Varying an antibody against a DUF3791 protein

The target is a DUF3791 domain-containing protein from Bacillota.

Target sequence: METLNYNFTDSQKESCAVSLMRDAVEELSLREGISYEDALLRFTSSKVYEALFDYDTGIWRESPDYLLNLYDYCIS

Starting antibody Fv, numbered sequentially along each chain: VH: QVQLVQSGAEVKKPGASVKVSCKAFGYTFTDYVIHWVRQAPGQGLEWVGWIAGHVNLSNYAQKFQGRVTMTRDTSISTAYMELSRLRSDDTAVYYCARMPLYPRAPRGFVYWGQGTMVTVSS VL: DIQMTQSPSSVSASVGDRVTIACRASQSISNNLNWYQQRPGKAPQLLIYAASKLGSGVPSRFSGSGSGTDFTLTINSLQPEDFATYYCQQAYGETATFGGGTKLEIK

The two are predicted to dock like this:
């Protein structure tokens, strides 16, 4: 029998990562003059997307600006 | 002033591992990426990989995948490179060098450590 | 992986000469190319970044040109301190590949 315990840390990390990605992709869209959907496709195709959801990287704690700096560094 | 100070020379036998340190001074360690570049005696520069100063994100040259691990300790502004299963052709001077994480001129390796000689011999 | 091919592998020249060193990338890297000078026993020093921009404190006799795949470092009026080894390096994407180097020797 499994009682649902608070796996609070993983759930919080996922929430932060999703929110962070949304904000960064919105900024990317505005910066590049492309649709949100096109910016999302670019971002989710990148190594930084994979790293964001690998919570051991610690990227989920960071700002949208920092995430975009990583994105630009990895795709430049 | 900006300075990268590396650990001292190492002599290792084949099959061993080596861990080289690179301590940063005079800048905000977490705003930069540390790259590792090696140079075998009489040879050219060979890129090994990088690690971000703030987050635990790294990238290694294909040649070193599975043998190299890069880490950092942000509390002492220090990056580490560990190379395992050493062989004689790993004999080289190993340099650390920093790169800005975001666009700031110049986008290149302006500051280098002094180098760490690693000698692998039986 | 982006391969960087440098030529020539060595050059003999005299003080006052003009020297040109070539670097070719295996794919377009736009202007993401750097040049370094390395003296024996020392770490490399940045000369040129973004194909053509001088590093801080670098003399104006050094110049870089090129875009895409073909790049050139030019040293006008060689000085005694310019006898060293020169490397190109791509700064495109997440890797940093170096050319094989060009040793500049006094004639």
């Amino acid at each position: 029998m499994e009682t649902l315990n608070y796996n609070f840390t993983d759930s919080q990390k996922e929430s932060c990562a999703v929110s962070l990605m949304r904000d960064a992709v919105e900024e990317l869209s505005l910066r590049e003059g492309i649709s949100y959907e096109d910016a999302l496709l670019r971002f989710t195709s990148s190594k930084v997307y994979e790293a964001l959801f690998d919570y051991d990287t610690g990227i989920w704690r960071e700002s949208p600006d920092y995430l975009l700096n990583l994105y630009d560094y990895c795709i430049s | 002033q900006v300075q990268l100070v590396q650990s001292g020379a190492e002599v290792k036998k084949p099959g061993a591992s080596v861990k080289v340190s690179c301590k940063a001074f005079g800048y905000t360690f977490t705003d930069y990426v540390i790259h590792w570049v090696r140079q075998a005696p009489g040879q050219g520069l060979e890129w090994v990989g990088w690690i971000a100063g703030h987050v635990n994100l790294s990238n290694y040259a294909q040649k070193f995948q599975g043998r190299v691990t890069m880490t950092r300790d942000t509390s002492i502004s220090t990056a580490y490179m560990e190379l395992s299963r050493l062989r004689s052709d790993d004999t080289a001077v190993y340099y650390c060098a920093r790169m800005p994480l975001y666009p700031r001129a110049p986008r290149g390796f302006v500051y280098w450590g002094q180098g760490t000689m690693v000698t692998v011999s039986s | 992986d982006i391969q960087m091919t440098q030529s020539p592998s060595s050059v003999s020249a005299s003080v006052g000469d003009r020297v040109t060193i070539a670097c070719r990338a295996s794919q377009s890297i736009s202007n993401n190319l750097n040049w370094y000078q390395q003296r024996p026993g020392k770490a490399p020093q940045l000369l040129i970044y973004a194909a053509s921009k001088l590093g801080s404190g670098v003399p104006s006799r050094f110049s870089g040109s090129g875009s895409g795949t073909d790049f050139t470092l030019t040293i006008n009026s060689l000085q005694p301190e310019d006898f060293a080894t020169y490397y190109c390096q791509q700064a495109y994407g997440e890797t940093a590949t170096f050319g094989g180097g060009t040793k500049l020797e006094i004639k």

None of these antibodies was made or assayed; their structures and binding effects are all predictions.

Q: Step 1 is heavy Val33→Gly/Leu101→Tyr/Arg107→Leu. All three original residues rest against target Tyr73, and Leu101 also meets target Tyr66, Asn69 and Leu70. What happens?

A: The combination is predicted to impair binding, so the starting design remains the reference, the best design so far and the base for the next step. The variant cannot be placed reliably on the target. Disturbed packing around Tyr73 is a plausible cause, but no single mutation can be blamed.

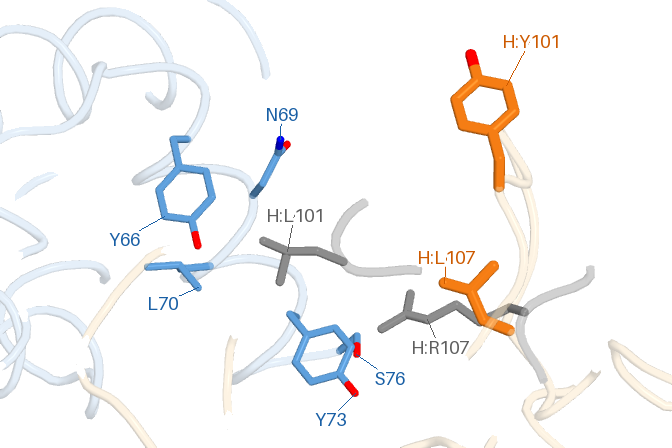
Heavy Leu101→Tyr/Arg107→Leu laid onto the earlier pose near target Tyr66, Asn69, Leu70 and Tyr73, with old side chains gray, new ones orange and target residues blue. The close-ups each come from a single predicted structure, whose polar contacts are dashed; the description keeps to bonds found in a majority of the models.

Q: Heavy Met99 also lies against target Tyr73. How does Met99→Val fare in step 2?

A: It comes out ahead in the prediction and becomes the reference. Valine keeps the Tyr73 contact, and heavy Arg107 gains a hydrogen bond to the backbone of target Asp72. A short, branched side chain may serve the same purpose as methionine with less flexibility to lose on binding.

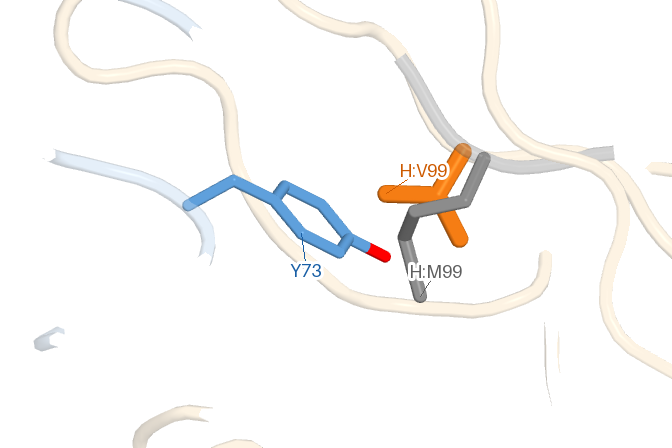
Heavy Met99→Val beside target Tyr73.

Q: Heavy Leu57 touches target Leu70. What does an aromatic ring do here in step 3, Leu57→Phe?

A: It is predicted to improve binding and is carried forward. Phe57 keeps Leu70 and reaches target Lys47, Val48, Ala51, Ile59 and Cys74, although light Tyr92 loses its contact with target Ser76. The ring probably fills a largely hydrophobic pocket that leucine only partly occupies.

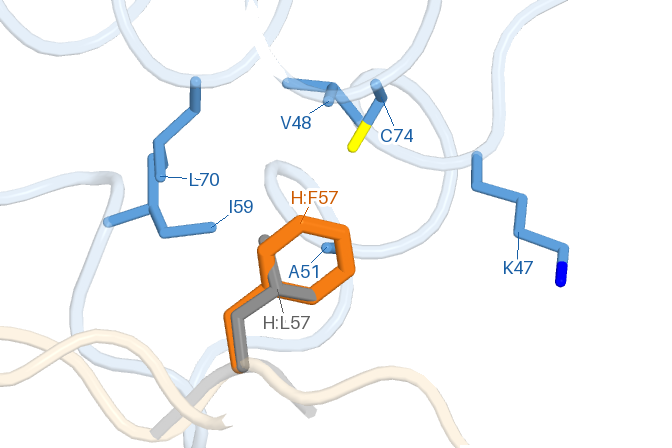
Heavy Leu57→Phe among target Lys47, Val48, Ala51, Ile59, Leu70 and Cys74.

Q: Step 4 makes the same exchange at heavy Leu101, which sits against target Tyr66, Asn69, Leu70 and Tyr73. What is the effect of Leu101→Phe?

A: The predicted effect is strongly negative, and leucine stays. Phenylalanine meets the same target residues, so the contacts alone do not explain the drop. This helix face may have no room for a broad, rigid ring.

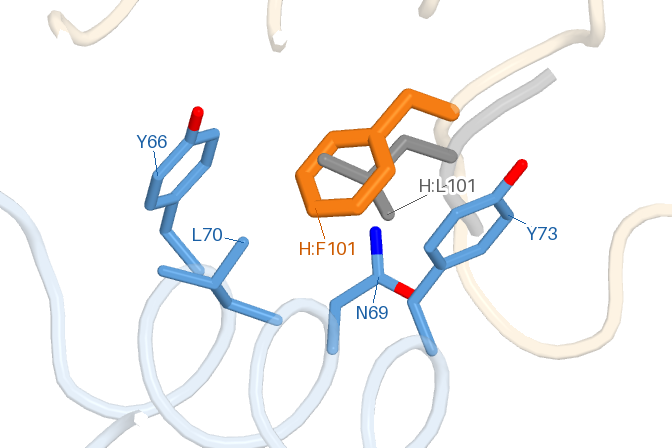
Heavy Leu101→Phe against target Tyr66, Asn69, Leu70 and Tyr73.

Q: Step 5 is heavy Trp50→Ile/Val55→Arg/Arg107→Trp. Trp50 contacts target Tyr73 and Cys74, Val55 contacts target Ile59, Glu62 and Tyr66, and Arg107 leans on Tyr73 while hydrogen-bonding to its backbone. Where does this variant land?

A: It falls far behind in the prediction and is dropped. No dependable bound structure emerges, so any of these large changes in size or charge could be responsible.

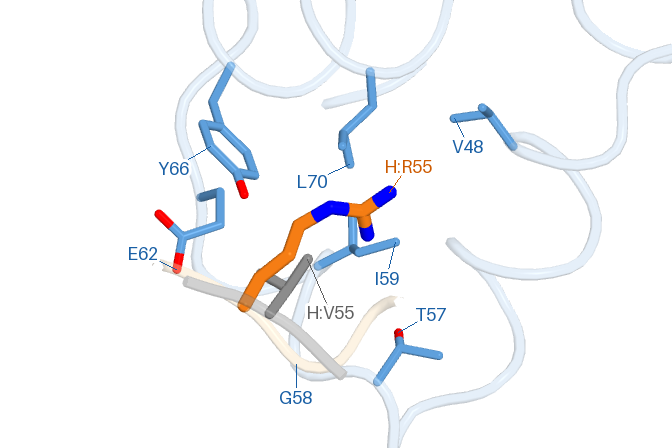
Heavy Val55→Arg laid onto the earlier pose near target Ile59, Glu62, Tyr66 and Leu70.

Q: Step 6 changes only the heavy-chain tryptophan that covers target Tyr73 and Cys74. How does Trp50→Phe compare?

A: It is predicted to be deleterious, so Trp50 is retained. Phenylalanine holds on to Tyr73 but loses Cys74, while heavy Asn59 gains packing against target Lys47. The larger indole ring seems better able to span Tyr73 and its neighbor.

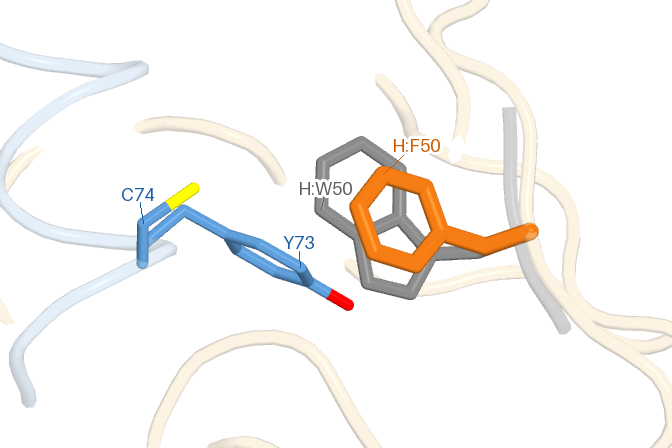
Heavy Trp50→Phe with target Tyr73 and Cys74.

Q: Heavy Val55 nestles among target Ile59, Glu62 and Tyr66. What follows from Val55→Gln in step 7?

A: Binding is predicted to be greatly impaired, and the reference is unchanged. The variant's position on the target is too uncertain to read contacts from. A longer, polar side chain may be a poor match for a spot that holds a compact, nonpolar one.

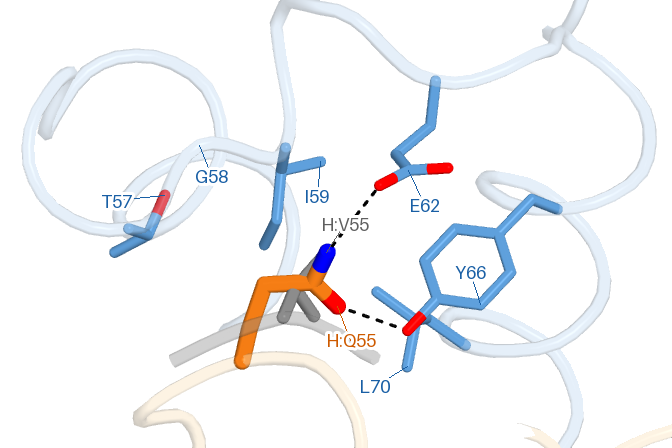
Heavy Val55→Gln near target Ile59, Glu62 and Tyr66.

Q: Step 8 combines heavy Asn56→Asp/Asn59→Asp with light Gly93→Leu. Asn56 touches target Thr57 and shares a backbone hydrogen bond with it, Asn59 grazes target Lys47, and Gly93 bonds backbone to backbone with target Ser76. What is the result?

A: The set is predicted to be strongly deleterious and is not kept. Heavy Asp56 preserves the Thr57 contacts, heavy Asp59 forms a salt bridge with Lys47, and light Glu94 picks up target Tyr73. Light Leu93, however, loses the bond to Ser76. That loss, or the cost of stripping water from the added charges, may outweigh the gains.

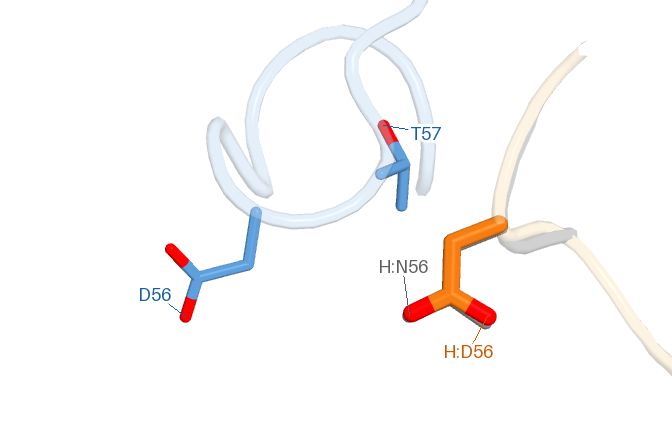
Heavy Asn56→Asp beside target Asp56 and Thr57.

Q: Step 9, heavy Val55→Ile, adds one carbon to the side chain facing target Ile59, Glu62 and Tyr66. How does it do?

A: It comes out far behind in the prediction, and valine stays. Ile55 keeps those partners and adds target Leu70, but heavy Phe57 loses touch with target Ile59. This suggests a tight space in which even a little extra bulk disturbs a neighbor.

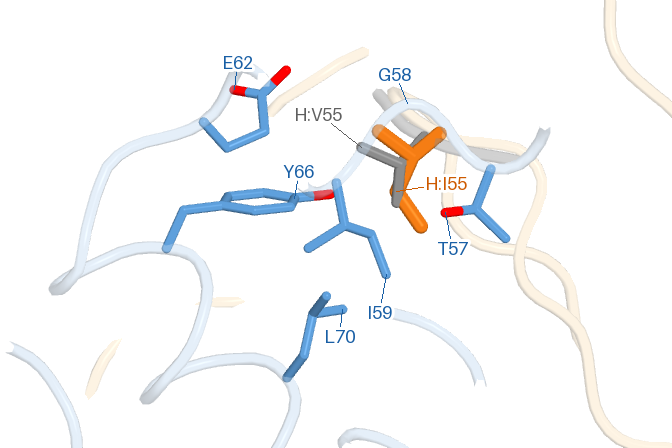
Heavy Val55→Ile with target Ile59, Glu62, Tyr66 and Leu70.

Q: Heavy Pro103 only brushes target Asn69. What does Pro103→His bring in step 10?

A: It is predicted to be neutral, and the reference keeps proline. Histidine hydrogen-bonds to target Arg31 and Asp72 and lies against Arg31. At the rim of an interface, such bonds may do little more than replace bonds to water.

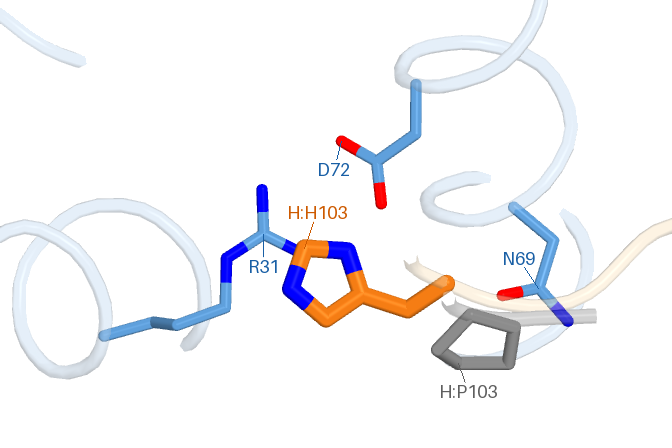
Heavy Pro103→His near target Arg31, Asn69 and Asp72.

Q: Heavy Val33 rests on target Tyr73, which heavy Pro100 just skims. What happens with Val33→Leu/Pro100→Tyr in step 11?

A: The predicted effect is large and negative, so neither mutation is adopted. Leu33 still meets Tyr73, while Tyr100 finds no consistent partner on the target. The contacts offer no clear cause; crowding at position 33 or a loop reshaped by losing proline could each contribute.

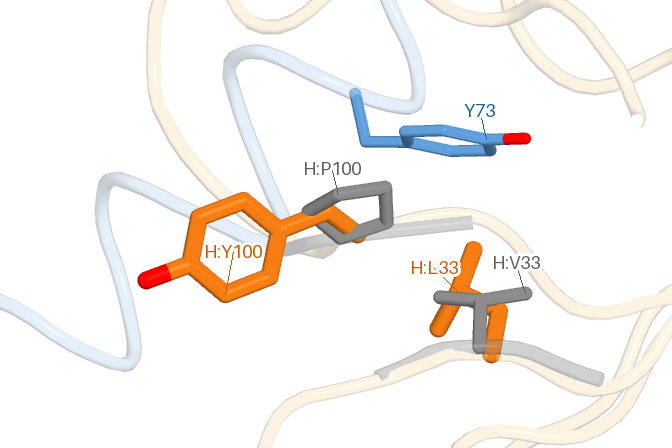
Heavy Val33→Leu/Pro100→Tyr with target Tyr73.

Q: Step 12 joins heavy Thr30→Phe/Val55→His to light Gly93→Asn. Thr30 lightly touches target Tyr66, Val55 meets target Ile59, Glu62 and Tyr66, and Gly93 has its backbone bond to target Ser76. How does the trio fare?

A: It is predicted to impair binding severely and is set aside. Heavy His55 adds contacts with target Thr57 and Gly58 and hydrogen-bonds to Glu62 and the Thr57 backbone, but heavy His54 loses its hold on Glu62 and Tyr66. Heavy Phe30 makes no lasting contact, and light Asn93 gives up the Ser76 bond, though light Glu94 gains target Tyr73. A larger residue at heavy 55 again seems to displace a neighbor, but its share of the loss is unknown.

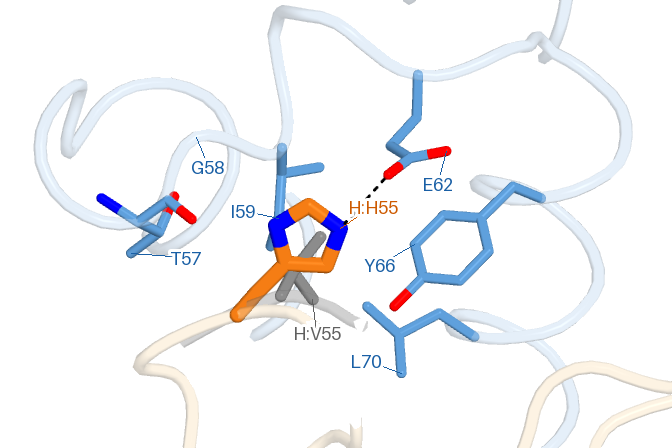
Heavy Val55→His among target Thr57, Gly58, Ile59, Glu62 and Tyr66.

Q: Step 13 pairs heavy Arg107→Lys with light Glu94→Asp. Arg107 lies against target Tyr73 and bonds to its backbone, while Glu94 touches target Lys47 and Cys74 and forms a salt bridge with Lys47. What do these charge-preserving swaps do?

A: Together they are predicted to be beneficial, giving a new reference. The old interactions survive, and light Asp94 adds a backbone-to-backbone hydrogen bond with Cys74. The shorter acid may let its loop settle closer, although the two mutations are not assessed separately.

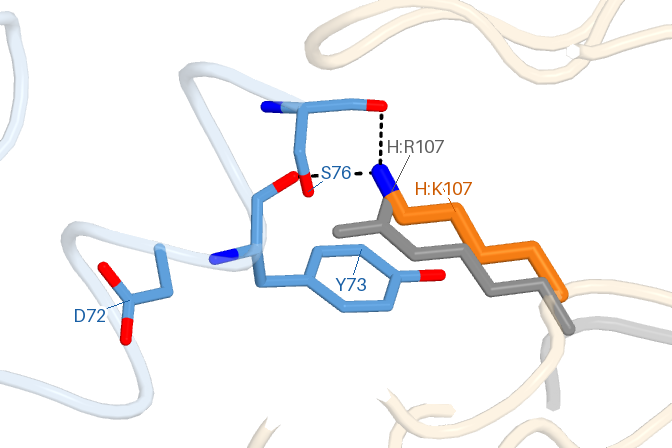
Heavy Arg107→Lys near target Asp72, Tyr73 and Ser76.

Q: Light Asp94 now has a salt bridge to target Lys47 and a backbone bond to target Cys74. What about Asp94→Phe in step 14?

A: It comes out behind in the prediction and is not taken up. The ring touches both residues, but the salt bridge and backbone bond disappear, as does the hydrogen bond from heavy Asn59 to Lys47. Its bulk probably disrupts the local polar contacts.

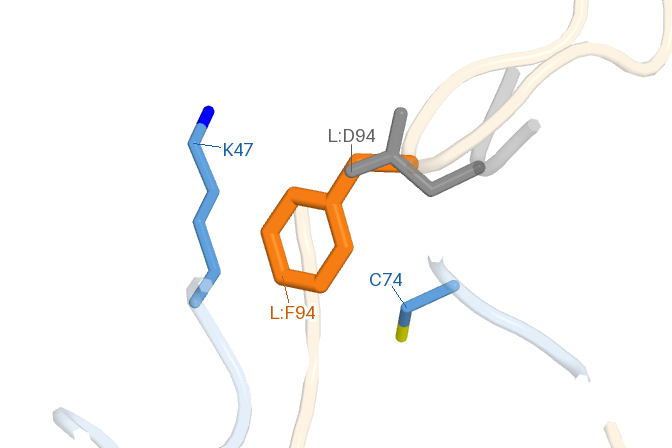
Light Asp94→Phe with target Lys47 and Cys74.

Q: Step 15 is heavy His54→Lys/Asn56→Thr with light Asp94→Gly. His54 contacts target Glu62 and Tyr66 and hydrogen-bonds to Glu62, Asn56 pairs with the backbone of target Thr57, and Asp94 holds target Lys47 and Cys74. How does this compare?

A: The predicted effect is positive, and all three enter the reference. Heavy Lys54 keeps its packing and forms a salt bridge with Glu62, while heavy Thr56 preserves the Thr57 contacts. Light Gly94 trades its old interactions for a backbone bond with target Tyr73. Heavy Lys107 loses its own bond to Tyr73, and heavy Leu101 gains a backbone hydrogen bond with target Asn69. The new charge pair and a more pliable light loop may both help, and a salt bridge from light 94 appears dispensable in this setting.

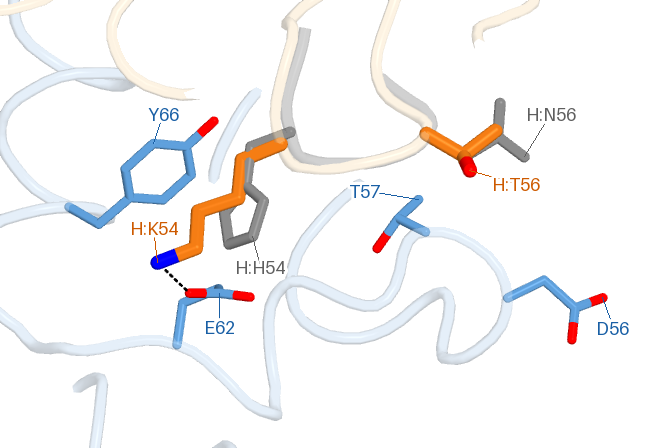
Heavy His54→Lys/Asn56→Thr beside target Asp56, Thr57, Glu62 and Tyr66.

Q: Step 16 is heavy Thr56→Arg/Pro103→Lys/Lys107→Arg. Thr56 touches target Thr57 and pairs with its backbone, Pro103 grazes target Asn69, and Lys107 now bonds to the backbone of target Ser76. What is the net effect?

A: The variant is about level in the prediction, so the reference stands. Heavy Arg56 keeps the Thr57 contacts. Heavy Arg107 rests on target Tyr73 and bonds to the backbones of target Asp72, Tyr73 and Ser76, but heavy Lys103 brings a positive charge close to target Arg31. Extra bonding and repulsion may cancel.

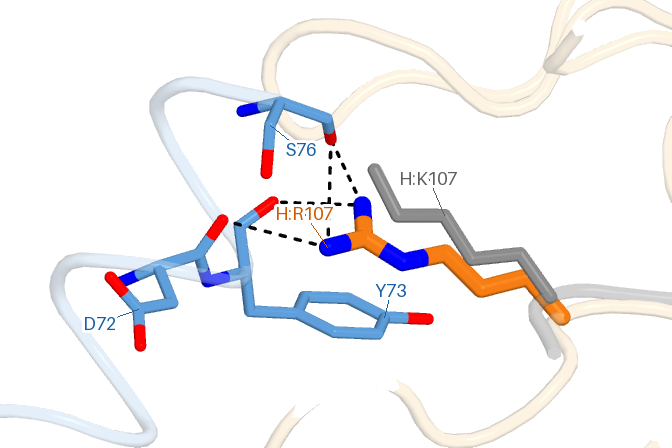
Heavy Lys107→Arg with target Asp72, Tyr73 and Ser76.

Q: Heavy Phe57 is surrounded by target Lys47, Val48, Ala51, Ile59, Leu70 and Cys74. How does Phe57→Trp fare in step 17?

A: It is predicted to be highly deleterious, and phenylalanine remains. Tryptophan loses Ile59, and heavy Asn59 loses its hydrogen bond to Lys47. Taken with step 3, this suggests a pocket that leucine underfills and tryptophan overfills.

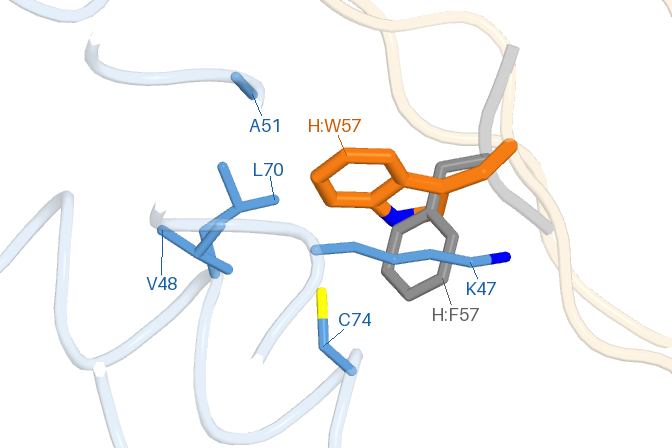
Heavy Phe57→Trp, with the old binder laid onto the new pose, among target Lys47, Val48, Ala51, Leu70 and Cys74.

Q: Light Gly93 now makes only glancing contact with target Tyr73, Cys74, Ile75 and Ser76. What does Gly93→Ile do in step 18?

A: It is predicted to impair binding, and glycine stays. Isoleucine touches the same stretch just as faintly, while heavy Lys107 regains its bond to the Tyr73 backbone. These contacts do not account for the decline, but the loop may depend on glycine's backbone freedom, which would also fit steps 8 and 12.

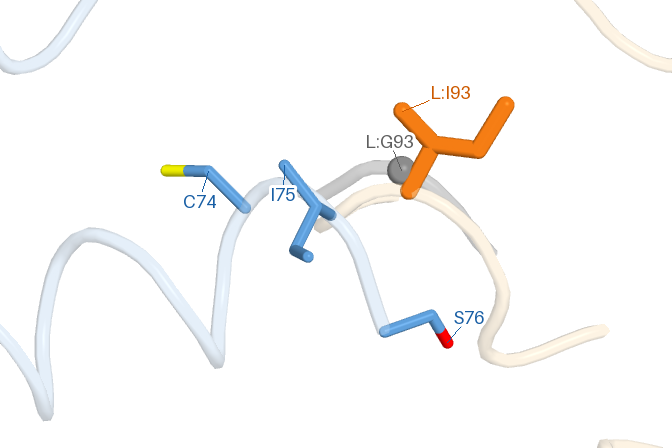
Light Gly93→Ile near target Cys74, Ile75 and Ser76.

The best design of the series is the reference from step 15, which is predicted to bind far better than the start and has a confidently modelled interface. It carries heavy His54→Lys/Asn56→Thr/Leu57→Phe/Met99→Val/Arg107→Lys and light Glu94→Gly.

Its sequence: VH: QVQLVQSGAEVKKPGASVKVSCKAFGYTFTDYVIHWVRQAPGQGLEWVGWIAGKVTFSNYAQKFQGRVTMTRDTSISTAYMELSRLRSDDTAVYYCARVPLYPRAPKGFVYWGQGTMVTVSS VL: DIQMTQSPSSVSASVGDRVTIACRASQSISNNLNWYQQRPGKAPQLLIYAASKLGSGVPSRFSGSGSGTDFTLTINSLQPEDFATYYCQQAYGGTATFGGGTKLEIK

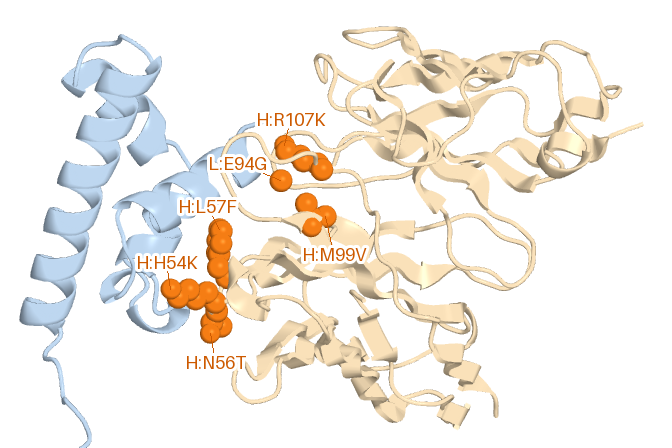
The whole final complex, with the target pale blue, the antibody pale orange and side chains that differ from the start as orange spheres.

Against this target, the predictions favor closely sized hydrophobic side chains at the center of the interface. Heavy Phe57 suits the pocket around target Val48, Ala51, Ile59 and Leu70, with compact heavy Val55 beside it. Target Tyr73 is enclosed by heavy Val33, Trp50, Val99 and Leu101 and hydrogen-bonds to heavy His35. Of the retained mutations, only those at heavy 57 and 99 show a predicted benefit in isolation.

Around that core, the favored design sets heavy Lys54 against target Glu62, heavy Asn59 against target Lys47, and a basic residue at heavy 107 near the backbone of the target's C-terminal end, where light Tyr92 meets target Ser76. Heavy 56 bonds to target Thr57 through its backbone and keeps that bond with varied side chains. In the light chain, the predictions favor glycine at 93 and a small residue at 94 that permits a backbone hydrogen bond.

They argue against anything larger than valine at heavy 55, aromatic rings at heavy 101 or light 94, tryptophan at heavy 57 and a smaller residue at heavy 50. Added polar contacts at the rim, as at heavy 103, bring no clear predicted gain, and a new contact is best judged alongside what its neighbors lose.